The target is heme-binding protein 1 isoform X1 from Eurytemora carolleeae.

Target sequence: MLLLLVLFINSVAGESETAPYQVLKEHDGWEEREFPTTKWISTKVVSKEGVQDSPEHSKAFRKLFNYIDGQNSQGLKIPMTTPVTEKIFLSDSGSNFTMSFYIPSNLQNNPPLPKDSTVFIEERAANKHVHWSKVVSKRFGGRPDDAEYSIQAEELYLLAVRAGLDVSIIPRWTAGYDAPDVVNNRRNEVWLQIRSS

Starting nanobody (VHH), numbered sequentially: QVKLEESGGGSVQAGGSLRLSCAASGHTYNILIMGWFRQVPGKEREGVARILTRNGKTWYADSVRDRFTISQDNAKNTVYLQMNSLKLEDTAIYYCTLLQFEKLNKYKVSEVWGQGTQVTVSS

This is the structural model for those sequences.
């Protein structure tokens, strides 16, 4: 019974749905990607203490979790997806960031509206004319803090420039794929926008 | 142009200390990161310590954590690397680096490297 229950739970629980992307080109330790038009549930934050290291990070996460846990117009419990993203702009007074969860594919056409006025549906549109949906991405492990994320974004920027790409250091994205209790083989990413040529 | 001037390198016995300095001169524009890399001949450069100059947050390689301390004096555009409890394997050329926003394009950064300073640790 216990072995069958464990196998059944693993089979039913499966992997969380992951936001779609197309790999355009692989490099050594990083890649070029294109994102399709998708909707995300988002909240904006102004932080005095950075992003990952900020108490505002936990508050933002709770707002988005409340939305998927039923704080929406339909009272739906929505499965958690990956990644959790932060879109980050550097500012004079601190870090402004937007935290987002990917809305599962079965709700993409008509996602329920958030009840919390500080939470909104964000459409990340592919735009052929601007190519802002194209990014470079670098994967790394561990439990990065803001310093590690910043260093990884810098390294990605320099790698991309050496490869002849026109990339922007602002904004940048961080992407987390793992729950806090996952110890091994953690997946974290930084993304930088490829500017149109 | 921005130039980086390192100082404070030299020879020291194992267990000793050295303090490196790196001063940026010229037109600096919104410095993002300053820090130190090192290179042993025949090996790849490795990051040692970096500081995000706007908020003072620091990063250290595992091999130097708790022995090295990076600090900054923003009024002088200068960073320091205090190296304590030096080991034979800390022998390398140490390079100061700077990453700053470009003046005419805030979406871009430029990287500047110093000439390097030799640190030699002997038994």
């Amino acid at each position: 019974m216990l072995l069958l229950l464990v196998l059944f739970i693993n089979s039913v629980a499966g992997e969380s749905e992951t936001a779609p992307y197309q790999v355009l080109k692989e490099h050594d330790g990083w890649e070029e990607r294109e994102f399709p038009t998708t909707k995300w549930i988002s909240t904006k934050v102004v932080s005095k203490e950075g992003v990952q290291d900020s108490p505002e990070h936990s508050k933002a996460f709770r707002k988005l979790f409340n939305y998927i846990d039923g704080q929406n117009s339909q009272g739906l419990k929505i499965p958690m997806t990956t990644p959790v993203t932060e879109k980050i702009f550097l500012s004079d007074s601190g870090s402004n960031f937007t935290m987002s969860f990917y809305i599962p594919s079965n709700l993409q056409n008509n996602p329920p509206l958030p009840k919390d006025s500080t939470v909104f549906i964000e459409e990340r549109a592919a735009n052929k004319h601007v190519h802002w949906s194209k990014v470079v991405s670098k994967r790394f492990g561990g439990r990065p803090d803001d310093a590690e994320y910043s260093i990884q974004a810098e390294e990605l920027y320099l790698l991309a420039v050496r490869a002849g790409l026109d990339v922007s250091i602002i904004p940048r994205w961080t992407a987390g794929y793992d729950a806090p209790d996952v110890v091994n083989n953690r997946r974290n990413e930084v993304w930088l926008q490829i500017r149109s040529s | 142009q921005v130039k980086l001037e390192e100082s404070g390198g030299g020879s020291v016995q194992a267990g000793g200390s050295l303090r490196l300095s790196c001063a940026a001169s010229g037109h600096t524009y919104n410095i993002l990161i300053m820090g130190w890399f090192r290179q042993v001949p025949g090996k790849e450069r490795e990051g040692v310590a970096r500081i995000l100059t706007r908020n003072g947050k620091t990063w250290y390689a595992d091999s130097v954590r708790d022995r090295f301390t990076i600090s900054q004096d923003n009024a002088k555009n200068t960073v320091y690397l205090q190296m304590n409890s030096l080991k034979l394997e800390d022998t390398a050329i140490y390079y100061c680096t700077l990453l700053q926003f470009e003046k005419l394009n805030k979406y871009k950064v430029s990287e500047v490297w110093g000439q390097g300073t030799q640190v030699t640790v002997s038994s």

None of these binders has been made or tested, so all structures and effects on binding are predictions.

## Round 1: F101→S/V109→T

Both swaps fall in the binder's CDR3. F101 rests on target I169 and I170, while V109 lies against target Y157 and I169 and hydrogen-bonds to Y157 through its backbone. The variant is a far poorer predicted binder than the starting design, which remains the running best. It cannot be placed reliably on the target. Small polar side chains probably suit this hydrophobic patch badly, though the two effects cannot be separated.

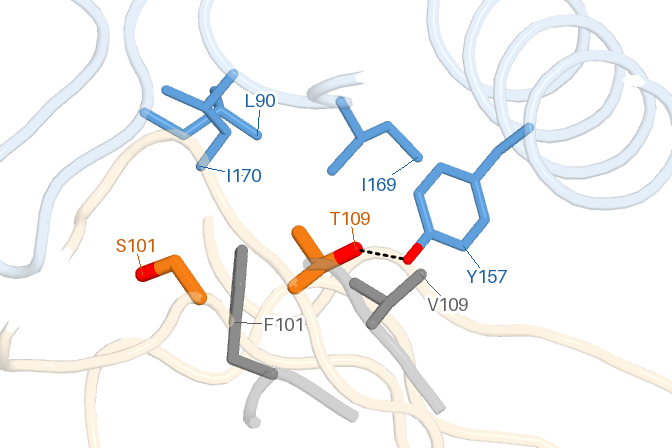
F101→S/V109→T, with old side chains in gray, new ones in orange, and target L90, Y157, I169 and I170 in blue. In every panel, a dashed line is a polar contact in that particular model; a bond that most other predictions lack is treated as absent in the text.

## Round 2: K106→G

K106, in CDR3, only grazes target I169 and I170. With glycine here, predicted affinity is much lower, and no dependable binding geometry emerges. Such light contacts hardly explain the loss. One possibility is that glycine makes the loop too flexible to hold its neighbors in place.

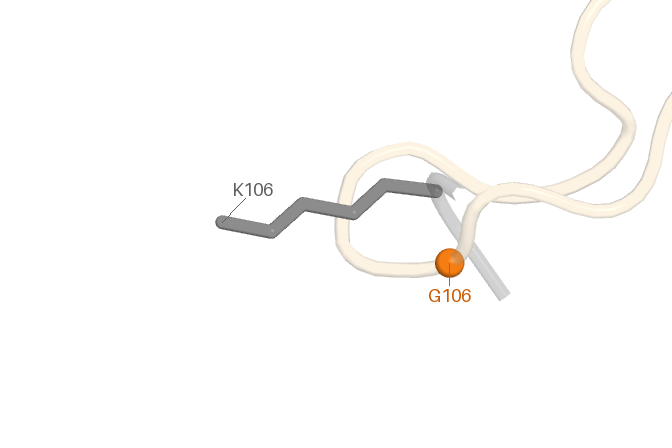
K106→G, overlaid on the earlier design's pose.

## Round 3: V109→R

This swap changes only the CDR3 valine that meets target Y157 and I169. The calculation strongly disfavors it and leaves the complex unresolved. A long, charged arginine is probably a poor substitute for a compact nonpolar group against an aromatic ring and an isoleucine.

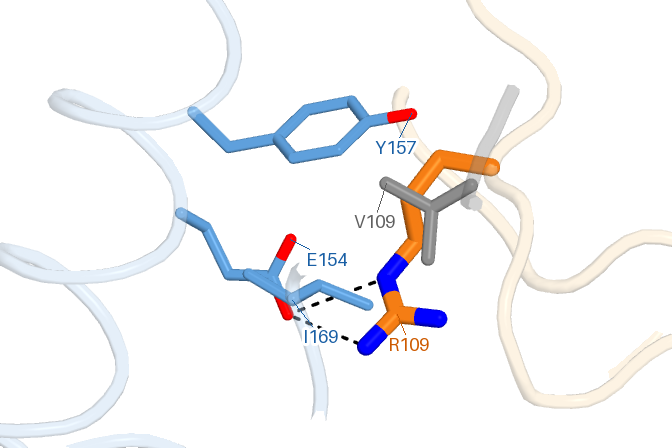
V109→R with target E154, Y157 and I169.

## Round 4: L99→H

L99 of CDR3 leans on E154 in a target helix. Histidine is predicted to be very harmful, and its contacts cannot be assigned with confidence. Glutamate has a nonpolar stem beneath its charge, which leucine may fit better than a rigid, polar ring does.

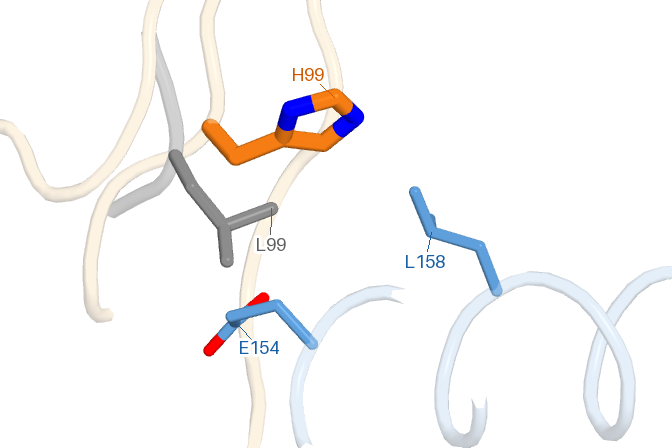
L99→H with target E154 and L158.

## Round 5: K57→E

In CDR2, K57 forms salt bridges with target D53 and D146. Reversing its charge gives a much poorer predicted binder with no well-defined position on the target. The likely cause is electrostatic, since attraction to the aspartates would become repulsion.

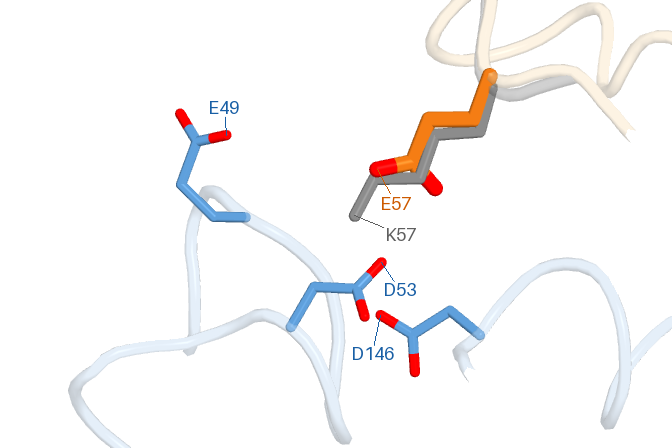
K57→E, overlaid on the earlier design's pose, with target E49, D53 and D146.

## Round 6: Y107→D/V109→P

Y107 in CDR3 covers target S168, I170 and R195, and shares a backbone-to-backbone hydrogen bond with I169. Binder V109 contacts target Y157 and I169. The pair of swaps is predicted to be highly deleterious, and the binding mode becomes uncertain. Aspartate removes a broad aromatic surface, while proline removes a backbone NH and restricts the loop's shape. Either could be responsible.

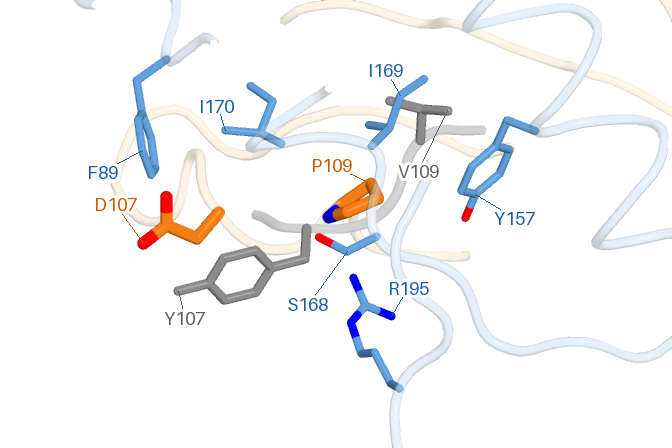
Y107→D/V109→P with target Y157, S168, I169, I170 and R195.

## Round 7: L32→K/L99→P

L32 in CDR1 brushes target L90, and L99 in CDR3 sits against target E154. Predicted affinity is far lower, with no trustworthy model of the new contacts. Proline may distort the base of CDR3, but the added charge in CDR1 could also contribute.

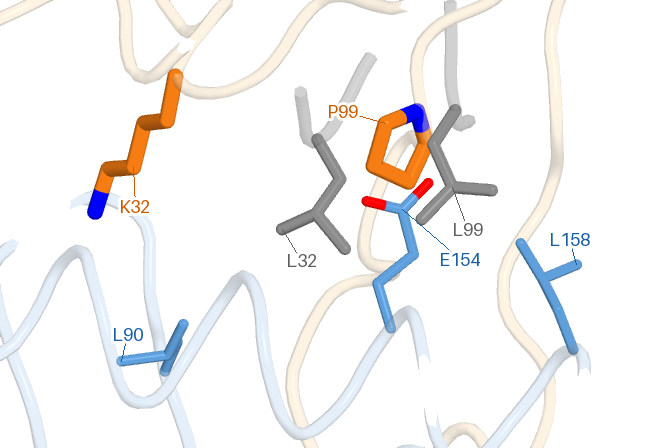
L32→K/L99→P with target L90, E154 and L158.

## Round 8: L99→R/E111→G

These CDR3 residues face the same target helix, L99 at E154 and E111 at L158. The combination is heavily disfavored by the calculation, which finds no convincing placement. Arginine might look like a good partner for target E154, but any attraction is apparently outweighed, perhaps by lost packing or a looser backbone.

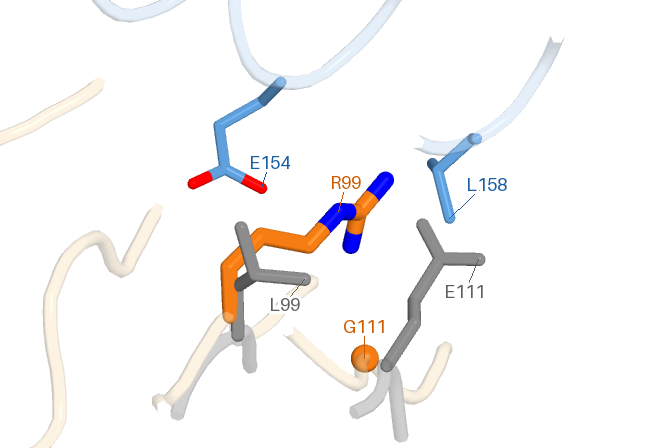
L99→R/E111→G with target E154 and L158.

## Round 9: N105→D

N105 in CDR3 has no lasting contact with the target. The variant is a better predicted binder and replaces the starting design as the running best. D105 forms a salt bridge with target R195, while binder K108 loses its hydrogen bond to the backbone of target V167. Aspartate adds charge with almost no change in size, and the new ion pair probably outweighs the lost bond.

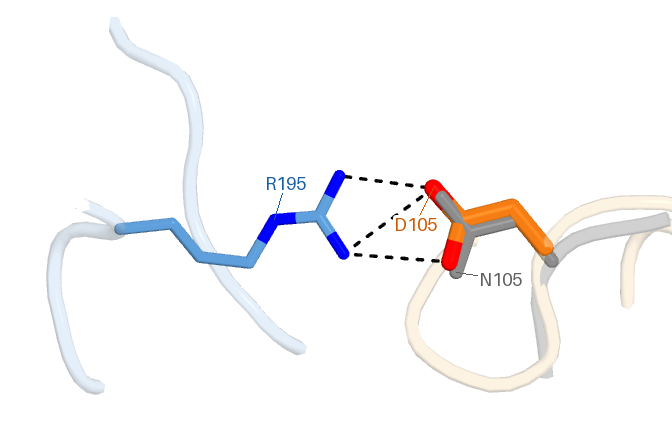
N105→D with target R195.

## Round 10: K103→S

K103, also in CDR3, makes no steady contact with the target. Serine is predicted to be very harmful relative to the new running best, and the complex no longer models reliably. The contacts do not explain this, although the lysine may support the loop's shape or offset the acidity of the site.

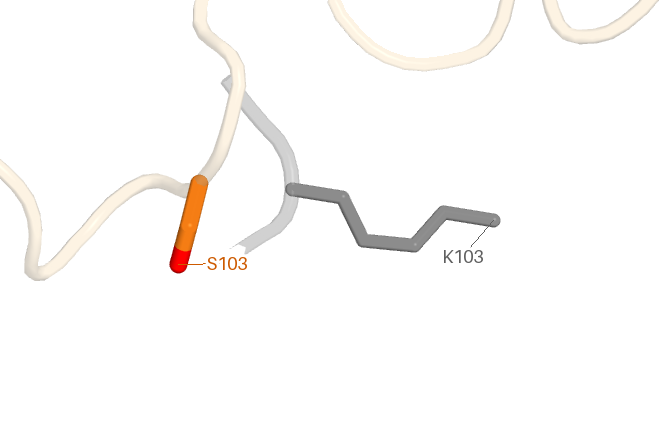
K103→S, overlaid on the earlier design's pose.

## Round 11: T58→P/L104→S

T58 in CDR2 just reaches target A147, and L104 in CDR3 has no regular target partner. Together the swaps are predicted to be beneficial, and both join D105 in the running best.

Neither new residue adds a contact. Nearby, binder W59 gains packing against target E148, and binder K57 loses its salt bridge to target D146 but keeps the one to D53. Proline may stiffen CDR2, or serine may suit an exposed position, but neither swap can be credited alone.

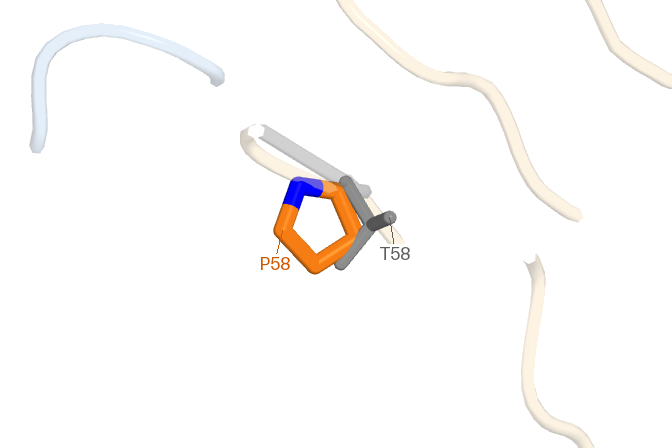
T58→P in close-up.

## Round 12: N30→R

N30 in CDR1 does not consistently touch the target. The swap is predicted to be roughly neutral and is not carried forward. R30 skims target D92 without forming a salt bridge, which is probably too marginal a contact to matter.

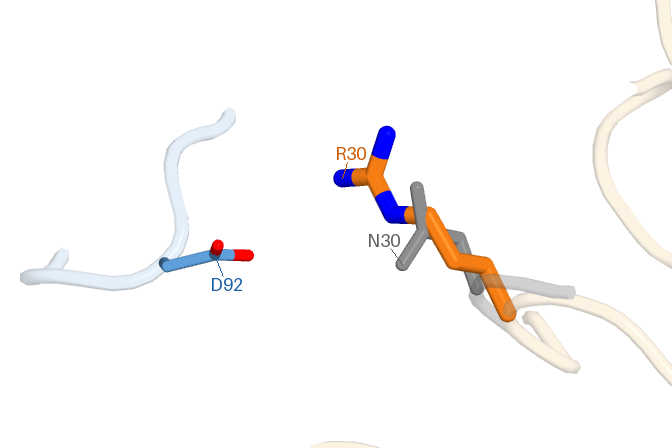
N30→R with target D92.

## Round 13: L32→Y/K106→G

In the running best, CDR1's L32 lightly contacts target L90 and R172, and CDR3's K106 grazes target I170. Swapping both makes predicted affinity much lower. Y32 makes only glancing contacts with target S91, S150, I169 and R172. G106 still brushes target I170, but its neighbor Y107 no longer rests on target S168. Round 2 makes glycine the likelier culprit, while the tyrosine's own effect is unknown.

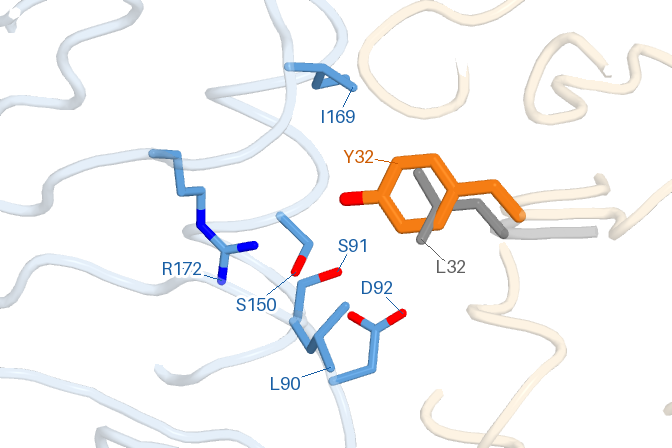
L32→Y with target L90, S91, D92, S150, I169 and R172.

## Round 14: K106→G

The glycine swap now enters the running best alone, replacing the lysine at the edge of target I170. The result is a far poorer predicted binder whose placement is unclear. Glycine is therefore enough to cause a large loss in this background too, consistent with a role for this position in shaping CDR3.

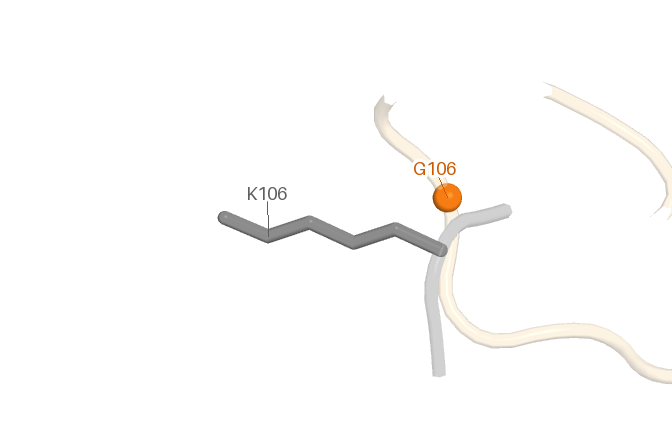
K106→G, superimposed on the earlier design's pose.

## Round 15: E111→Y

E111 in CDR3 lies against target L158 and close to the like charge of target E154. Tyrosine is disfavored by the calculation. Y111 hydrogen-bonds to E154 and presses against both E154 and L158, but binder I33 loses its packing with E154. The bulky ring may disturb the existing fit by more than the new contacts and relieved repulsion can repay.

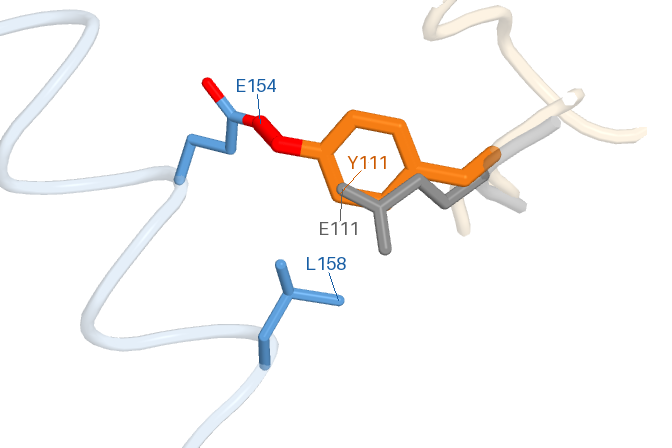
E111→Y with target E154 and L158.

## Round 16: N30→R/K106→G

CDR1's N30 has no stable target partner, and CDR3's K106 has only a faint contact with target I170. This pairing is predicted to be strongly deleterious and yields no reliable complex. Since N30→R alone changes little and K106→G alone is costly, glycine probably accounts for the loss.

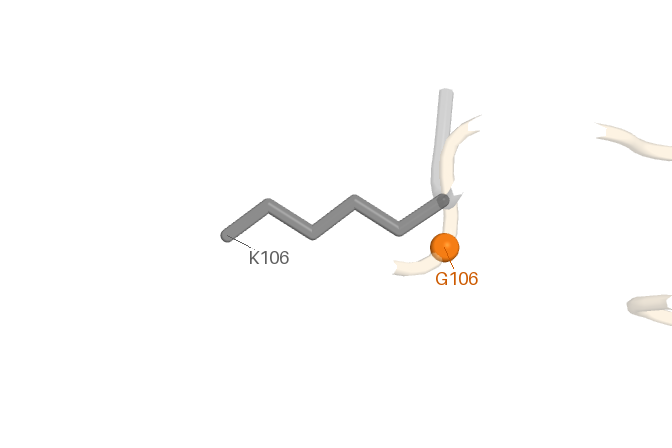
K106→G, laid over the earlier design's pose.

## The resulting design

The overall best is the design from round 11, carrying T58→P/L104→S/N105→D. It is a far better predicted binder than the start, though its modelled interface is only moderately certain.

Final sequence: QVKLEESGGGSVQAGGSLRLSCAASGHTYNILIMGWFRQVPGKEREGVARILTRNGKPWYADSVRDRFTISQDNAKNTVYLQMNSLKLEDTAIYYCTLLQFEKSDKYKVSEVWGQGTQVTVSS

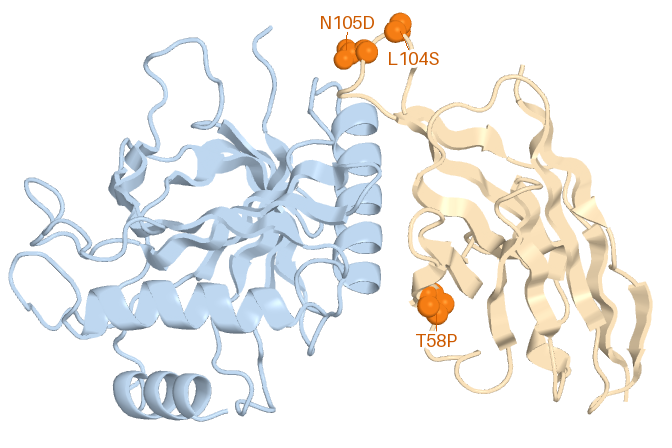
The final complex, with the target in pale blue, the binder in pale orange and the side chains from T58→P/L104→S/N105→D as orange spheres.

## What this target wants

The predictions favor nonpolar and aromatic side chains at binder F101, Y107 and V109, covering target Y157, I169 and I170, with backbone hydrogen bonds from positions 107 and 109. Along the target helix from A147 to L158, they favor leucine at binder position 99 and glutamate over tyrosine at 111. Binder I33, L52 and W59 also line this helix, and R50 pairs with target E154, but these positions are never varied.

Around this core, the calculation favors complementary charges: binder K57 facing target D53, and binder D105 facing target R195. Binder K108 forms a similar, untested pair with target D166. The binder's P58 and S104 are favored together without adding contacts of their own.

The predictions argue against an acid at binder position 57, histidine at 99 and arginine at 109, and against combinations that put polar residues or proline into the nonpolar CDR3 contacts. They also disfavor K103→S and K106→G, so a loop residue with little target contact is not necessarily free to change.